# Designing a minibinder for an Actinomadura DUF3027 domain-containing protein

Target sequence: MSFAAPRHARTTADEPMPTGERRSFLNELDAAVRRHGGMSCGVVPREGSPVLLVINAEVPRRSVEVSADFVDRCWWFTWAESGATIGTVDDVDGVADVVGRAVGVQRWVRP

Starting binder sequence: RRRLFDLRIIARYRNGGREEEVTFSAIARASASLFAPFARAIARYLREYLGRDLRLDFRFRAEEV

Every structure and binding outcome here comes from computation rather than experiment.

## N15L/F24Y/Y45H

The starting binder is the first template, the design that a variant is built from and compared with. Its N15 grazes target P45, and F24 rests on target C41, G42, V44, L53 and I55. Y45 lies against target V44, L53 and E65 and hydrogen-bonds to the P45 backbone. Is any binding benefit predicted from N15L/F24Y/Y45H?

Result: None. It is a large predicted liability, so the template stays. The variant has no reliable pose. Making two aromatic contacts more polar may be costly, but the three replacements cannot be judged separately.

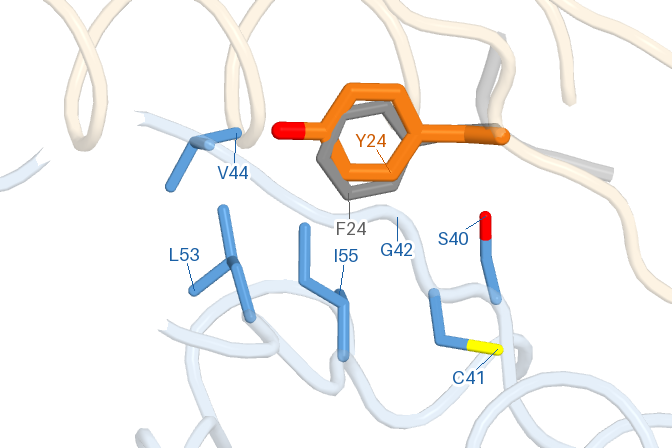
F24Y beside target G42, V44, L53 and I55, with the old side chain gray, the new one orange and target residues blue. Throughout, dashed lines are the polar contacts of just the one model drawn; a bond that most other predictions lack is treated as absent in the text.

## V22S/F24N/L34K

Binder V22 joins F24 against target G42 and V44, while the helix residue L34 touches target P60. Does V22S/F24N/L34K raise predicted binding?

Result: It doesn't; it lowers it sharply, and the variant is dropped. No convincing complex emerges. Three nonpolar side chains turn polar together, which probably leaves too little to cover the target's hydrophobic surface.

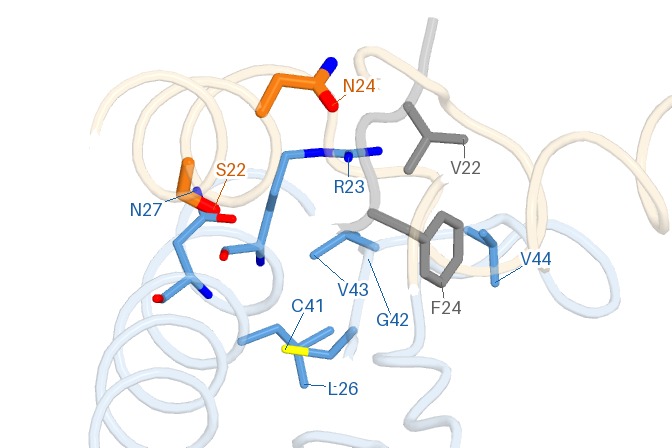
F24N and V22S, overlaid on the template's pose, near target C41, G42, V43 and V44.

## Y49H

On the binder's helix, Y49 hydrogen-bonds to target R46 and leans against R46 and E47. What happens to predicted binding with Y49H?

Result: It improves, and this variant becomes the template. H49 still lies against R46, although binder A26 loses target S40 and binder R29 loses its salt bridge to target E58. The smaller ring may fit more easily, but the contacts do not explain the gain.

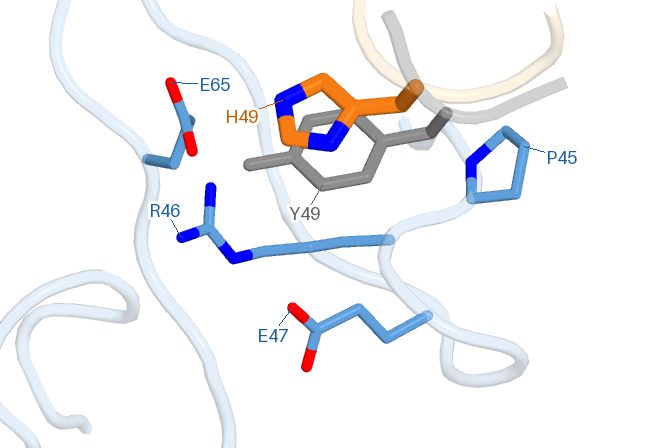
Y49H near target P45, R46, E47 and E65.

## P37W/F38A

In the same helix, P37 touches target P60, and F38 covers target S40, I55 and A57. Is the P37W/F38A variant predicted to bind more strongly or more weakly?

Result: Far more weakly in the prediction, so the template stands. The binder cannot be placed with confidence. Alanine may leave F38's patch uncovered, or the bulky tryptophan may crowd P60.

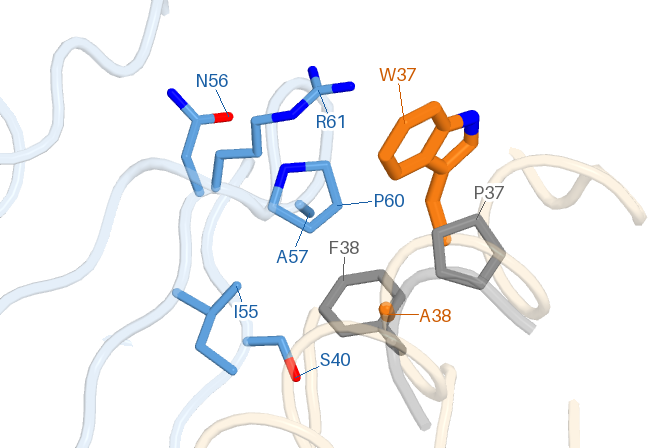
F38A and P37W near target S40, I55, A57 and P60.

## Y45K

Binder Y45 spans target V44, L53 and E65 and hydrogen-bonds to the target backbone at P45. Does the model find any binding benefit in Y45K?

Result: None. Predicted binding falls steeply, and tyrosine stays. K45 instead touches target I55 and hydrogen-bonds to target S63, while binder F24 and F38 both lose I55. A flexible, charged chain apparently cannot stand in for the broad ring, even with new contacts forming nearby.

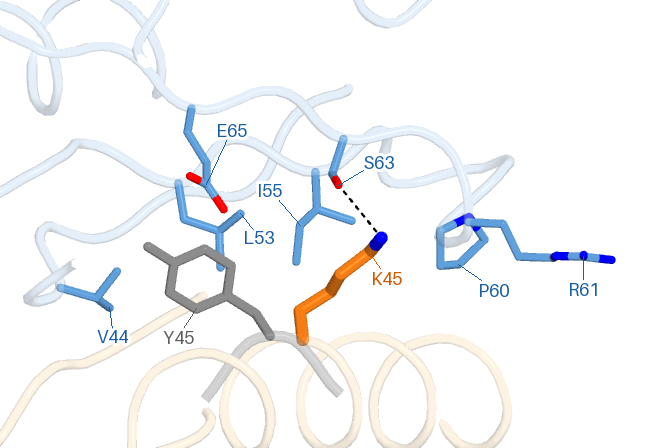
Y45K among target V44, L53, I55, S63 and E65.

## F24M/R44E/Y45F

Binder F24 and Y45 share target V44 and L53, and binder R44 only brushes target R61. Can you say whether F24M/R44E/Y45F raises predicted binding?

Result: It doesn't; it lowers it greatly, and the variant is set aside. Its pose is uncertain. Positions 24 and 45 remain hydrophobic, so ring shape or the tyrosine hydroxyl may matter, although the charge reversal could also contribute.

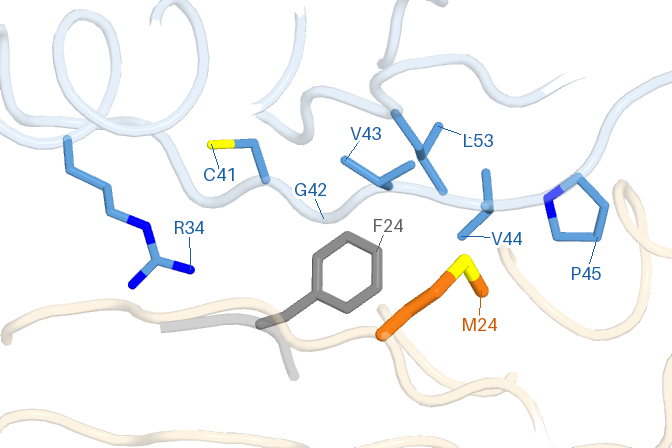
F24M, overlaid on the template's pose, near target C41, G42, V44 and L53.

## S25V/A41V

On the binder's second strand, S25 hydrogen-bonds to target R34 and, through its backbone, to target S40. A41, on the helix, touches target P60. How does predicted binding respond to S25V/A41V?

Result: It improves, and both replacements enter the template. V25 keeps the backbone bond and now rests against R34, while V41 reaches target I55 as well as P60. Valine's preference for strands and the extra nonpolar contact could each help.

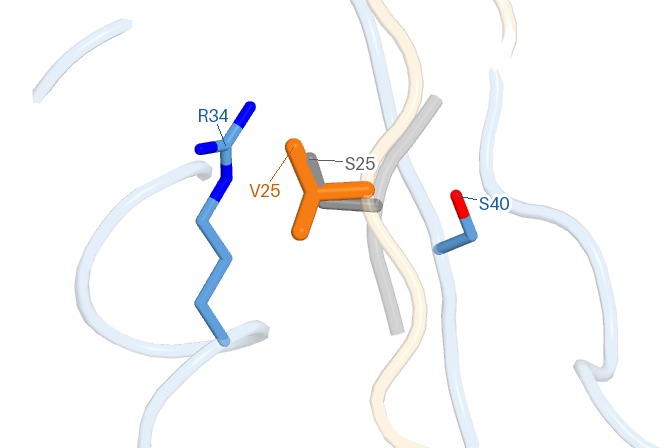
S25V beside target R34 and S40.

## G16Q/L34K/I42L

The binder's loop residue G16 has no lasting target contact. On the helix, L34 touches target P60 and I42 grazes target I55. Which word fits the predicted binding of G16Q/L34K/I42L: stronger or weaker?

Result: Stronger in the prediction, and all three are carried forward. L42 settles against I55, Q16 skims target G48, and K34 skims target A57 and E58. Binder N15 now rests on target P45, and hydrogen bonds form from the binder's T23 backbone to target R34 and from Y45 to target R46. Binder V22, F24 and V25 lose target V44, I55 and R34, respectively. The binder seems to reseat favorably, but no single replacement can take the credit.

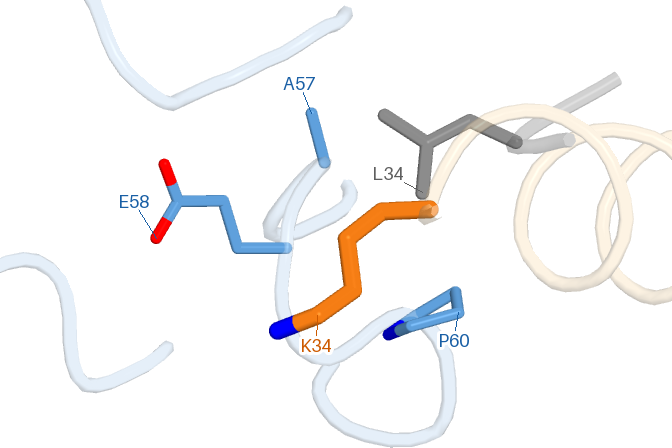
L34K near target A57, E58 and P60.

## A32S

A32 sits in a binder loop and makes no regular contact with the target. Is any binding benefit expected from A32S?

Result: No predicted benefit, no harm, and the template keeps alanine. S32 also stays clear of the target, so its hydroxyl probably has nothing to add to the interface.

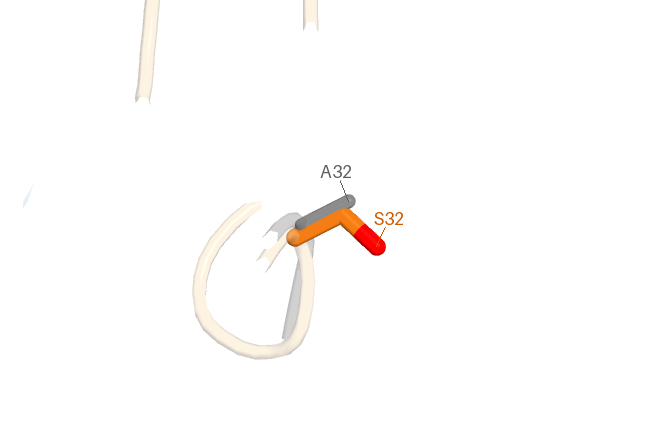
A32S, with no target residue close enough to be drawn.

## N15Q

N15, on the binder's first strand, lies against target P45. Does N15Q raise binding in the model?

Result: It doesn't; predicted binding drops sharply, and asparagine stays. Q15 still touches P45, so the contacts do not explain why one extra methylene costs so much.

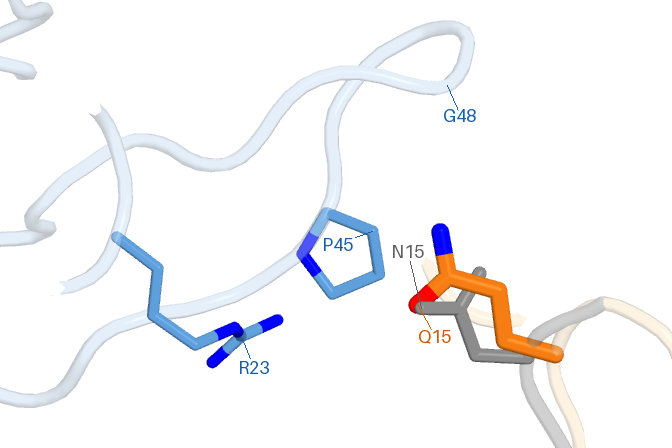
N15Q near target R23, P45 and G48.

## R40A/Y45L

Binder R40 has no stable target contact. Y45 covers target V44, L53 and E65 and now hydrogen-bonds to R46 and E65. What happens to predicted binding if we go with R40A/Y45L?

Result: It gets much weaker, and the template is unchanged. A40 stays off the target, and L45 only brushes target P60 and S63. Binder I27 and R29 gain polar links to target A57 and E58, but F24 loses target V44 and F38 loses target S40. The missing tyrosine is the likelier cause.

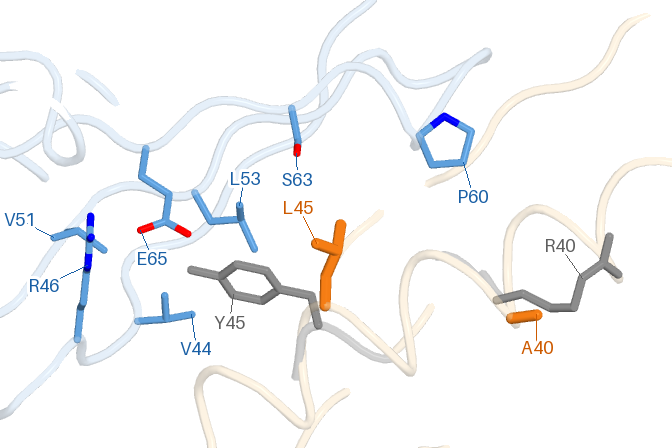
Y45L and R40A, shown with target V44, R46, L53, P60, S63 and E65.

## F38R

Binder F38 sits on a patch formed by target S40, I55, A57 and P60. Is predicted binding stronger or weaker with F38R?

Result: Much weaker in the prediction, so phenylalanine is kept. The variant finds no dependable pose. This mostly nonpolar patch probably cannot offset the cost of taking a charged group out of water.

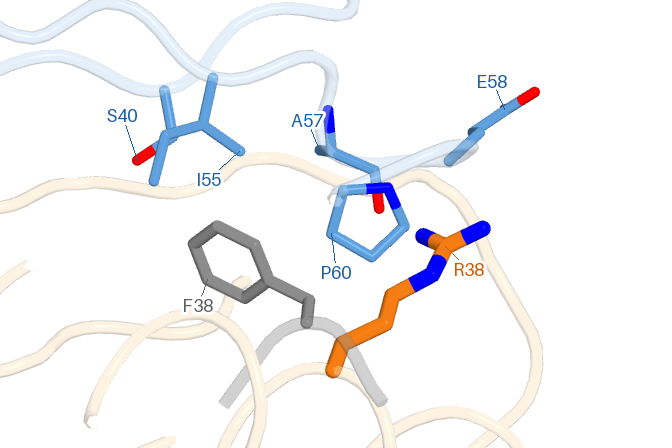
F38R, overlaid on the template's pose, near target S40, I55, A57 and P60.

## E21Q/Y45L/V65R

Binder E21, on the second strand, and the terminal V65 lack lasting target contacts. Y45 holds target V44, R46, L53 and E65. Is there any predicted binding benefit from E21Q/Y45L/V65R?

Result: None. It is a heavy predicted liability and is not kept. Q21 and R65 stay off the target. L45 touches target L53 and I55, and binder H49 gains a hydrogen bond to target E65. Leucine supplies some nonpolar contact but seems to lack the reach of tyrosine.

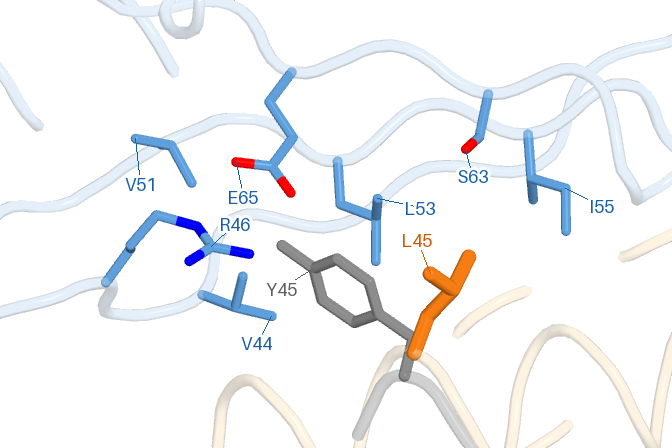
Y45L among target V44, R46, L53, I55 and E65.

## L7V/Y45L

L7, on the binder's first strand, has no persistent target contact, while Y45 combines ring contacts with hydrogen bonds to target R46 and E65. Can you say whether L7V/Y45L raises predicted binding?

Result: It doesn't; it lowers it steeply, and the template holds. V7 remains off the target, and the pose moves. L45 rests on target I55, which binder F38 loses, and binder H49 engages target E65. The same outcome with different companions points to Y45L as the likely cause.

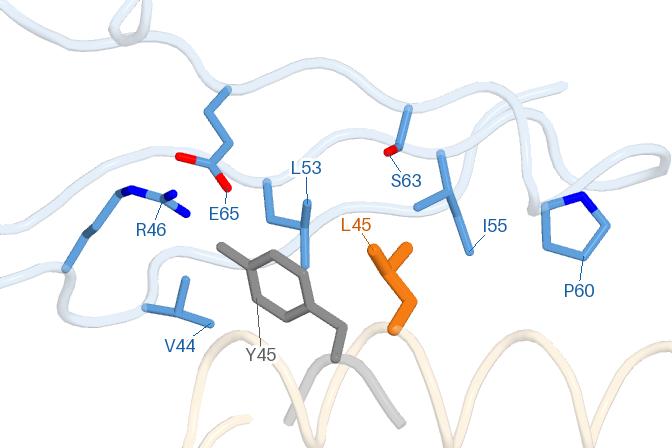
Y45L near target V44, L53, I55, P60 and E65.

## F5L/R29P

Neither F5, on the binder's first strand, nor the loop residue R29 touches the target consistently in this template. What does F5L/R29P do to predicted binding?

Result: It gets far weaker, and neither replacement is kept. L5 makes no contact, P29 grazes target E58, and binder Y45 loses its hydrogen bond to target R46. The effect may be indirect, through altered internal packing or a loop constrained by proline.

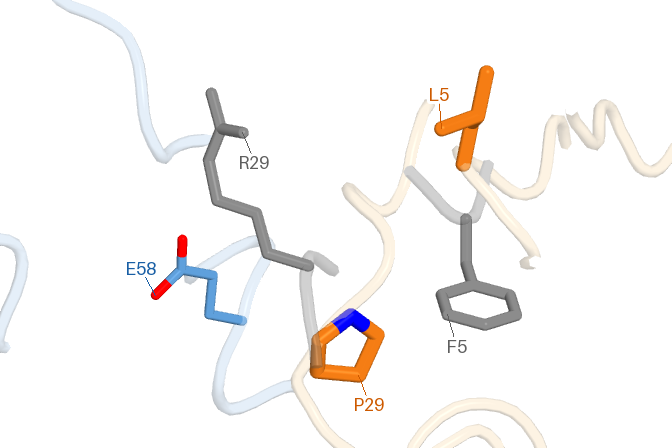
R29P and F5L near target E58, with the old binder overlaid on the new pose.

## L46M

L46, beside Y45 on the binder's helix, makes only slight contact with target V44. Which is expected of the L46M variant: stronger or weaker binding?

Result: Predicted binding is much weaker, and leucine stays. M46 and binder V22 both rest on V44, but binder Y45 no longer hydrogen-bonds to target R46. The longer side chain may nudge the tyrosine out of position, outweighing the added contact.

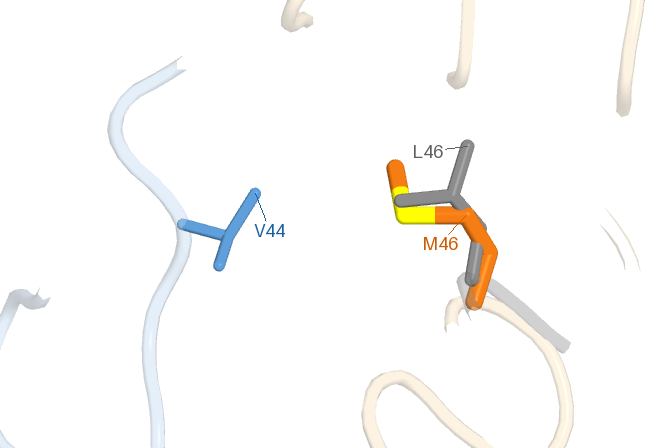
L46M beside target V44.

## R1V/F24G/V25S

The binder's terminal R1 has no regular target contact. F24 covers target C41, G42, V44 and L53, and the V25 backbone hydrogen-bonds to target S40. Is any binding benefit predicted from R1V/F24G/V25S?

Result: None. The predicted loss is large, and the variant is discarded. V1 stays off the target, G24 only skims C41 and G42, and S25 bonds to target R34 and the C41 backbone. The binder slides, taking Y13 and N15 off target P45 and bringing its R8 near the like-charged R34. Glycine probably both empties the ring's site and loosens the strand.

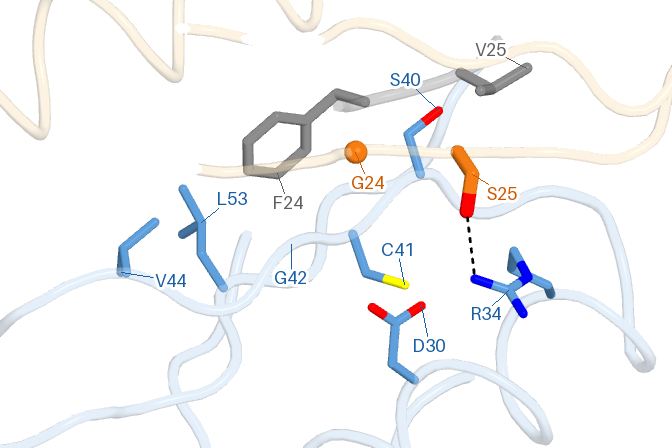
V25S and F24G near target R34, S40, C41, G42, V44 and L53.

## Y45F/H49F

Binder Y45 lies on target V44 and L53 and hydrogen-bonds to target R46 and E65. Binder H49 also leans on R46 and hydrogen-bonds to it. Does Y45F/H49F raise predicted binding?

Result: It doesn't; it lowers it greatly, so the template remains. No trustworthy pose is found. Both positions stay aromatic but lose their hydrogen-bonding groups, suggesting that this part of the target needs at least one polar partner.

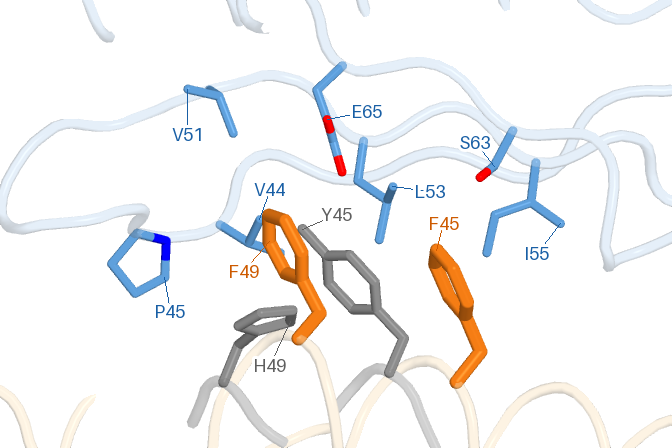
Y45F and H49F near target V44, P45, L53 and E65.

## K34M

Binder K34 lightly touches target A57 and E58. What happens to predicted binding if we go with K34M?

Result: Nothing really; it is roughly unchanged in the prediction, and lysine stays. M34 makes fuller contact with both residues, suggesting that neither charge nor extra packing is decisive here.

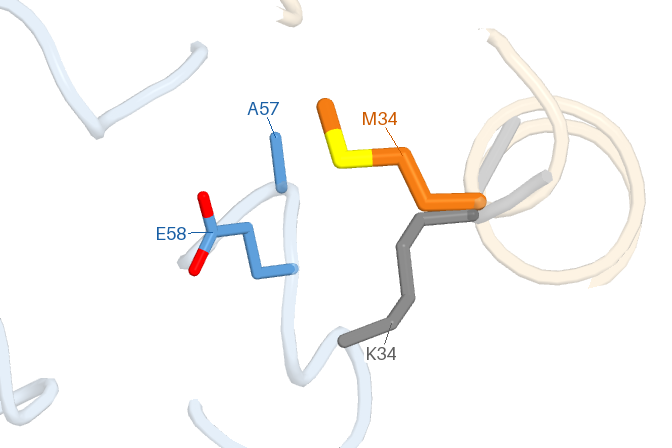
K34M beside target A57 and E58.

## The resulting design

The best design combines G16Q/S25V/L34K/A41V/I42L/Y49H. It has a confidently modelled interface and far better predicted binding than the starting binder.

Final binder sequence: RRRLFDLRIIARYRNQGREEEVTFVAIARASASKFAPFARVLARYLREHLGRDLRLDFRFRAEEV

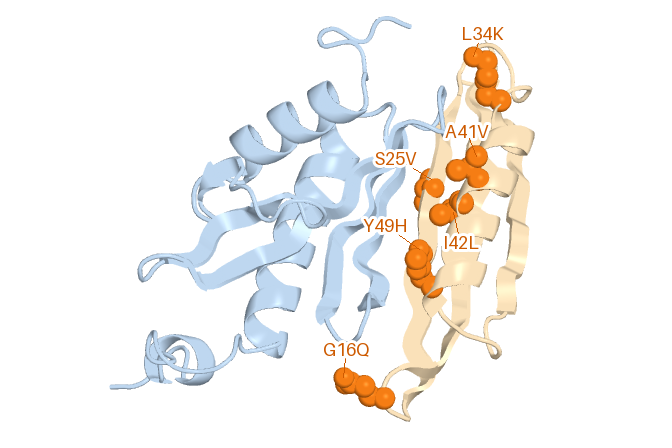
The whole final complex, with the target pale blue, the binder pale orange and the side chains that differ from the start as orange spheres.

## What this target wants from a binder

The predictions favor three aromatic anchors on the binder. Y45 covers target V44 and L53 while hydrogen-bonding to R46 and E65. F38 fills the patch at target S40, I55, A57 and P60. F24 lies across target C41, G42, V44 and L53, though it is never replaced alone.

Around them, the predictions favor histidine at binder position 49 beside target R46, and asparagine over glutamine at 15 beside target P45. The helix residues V41 and L42 give nonpolar cover to target P60 and I55, while the backbone at binder positions 23 and 25 hydrogen-bonds to target R34 and S40. Binder positions 32 and 34 allow some variation.

The predictions argue against charged or smaller side chains at the anchors, methionine at binder position 46, and the F5L/R29P pair. Extra contacts offer little when they come at the expense of an anchor's packing or hydrogen bonds.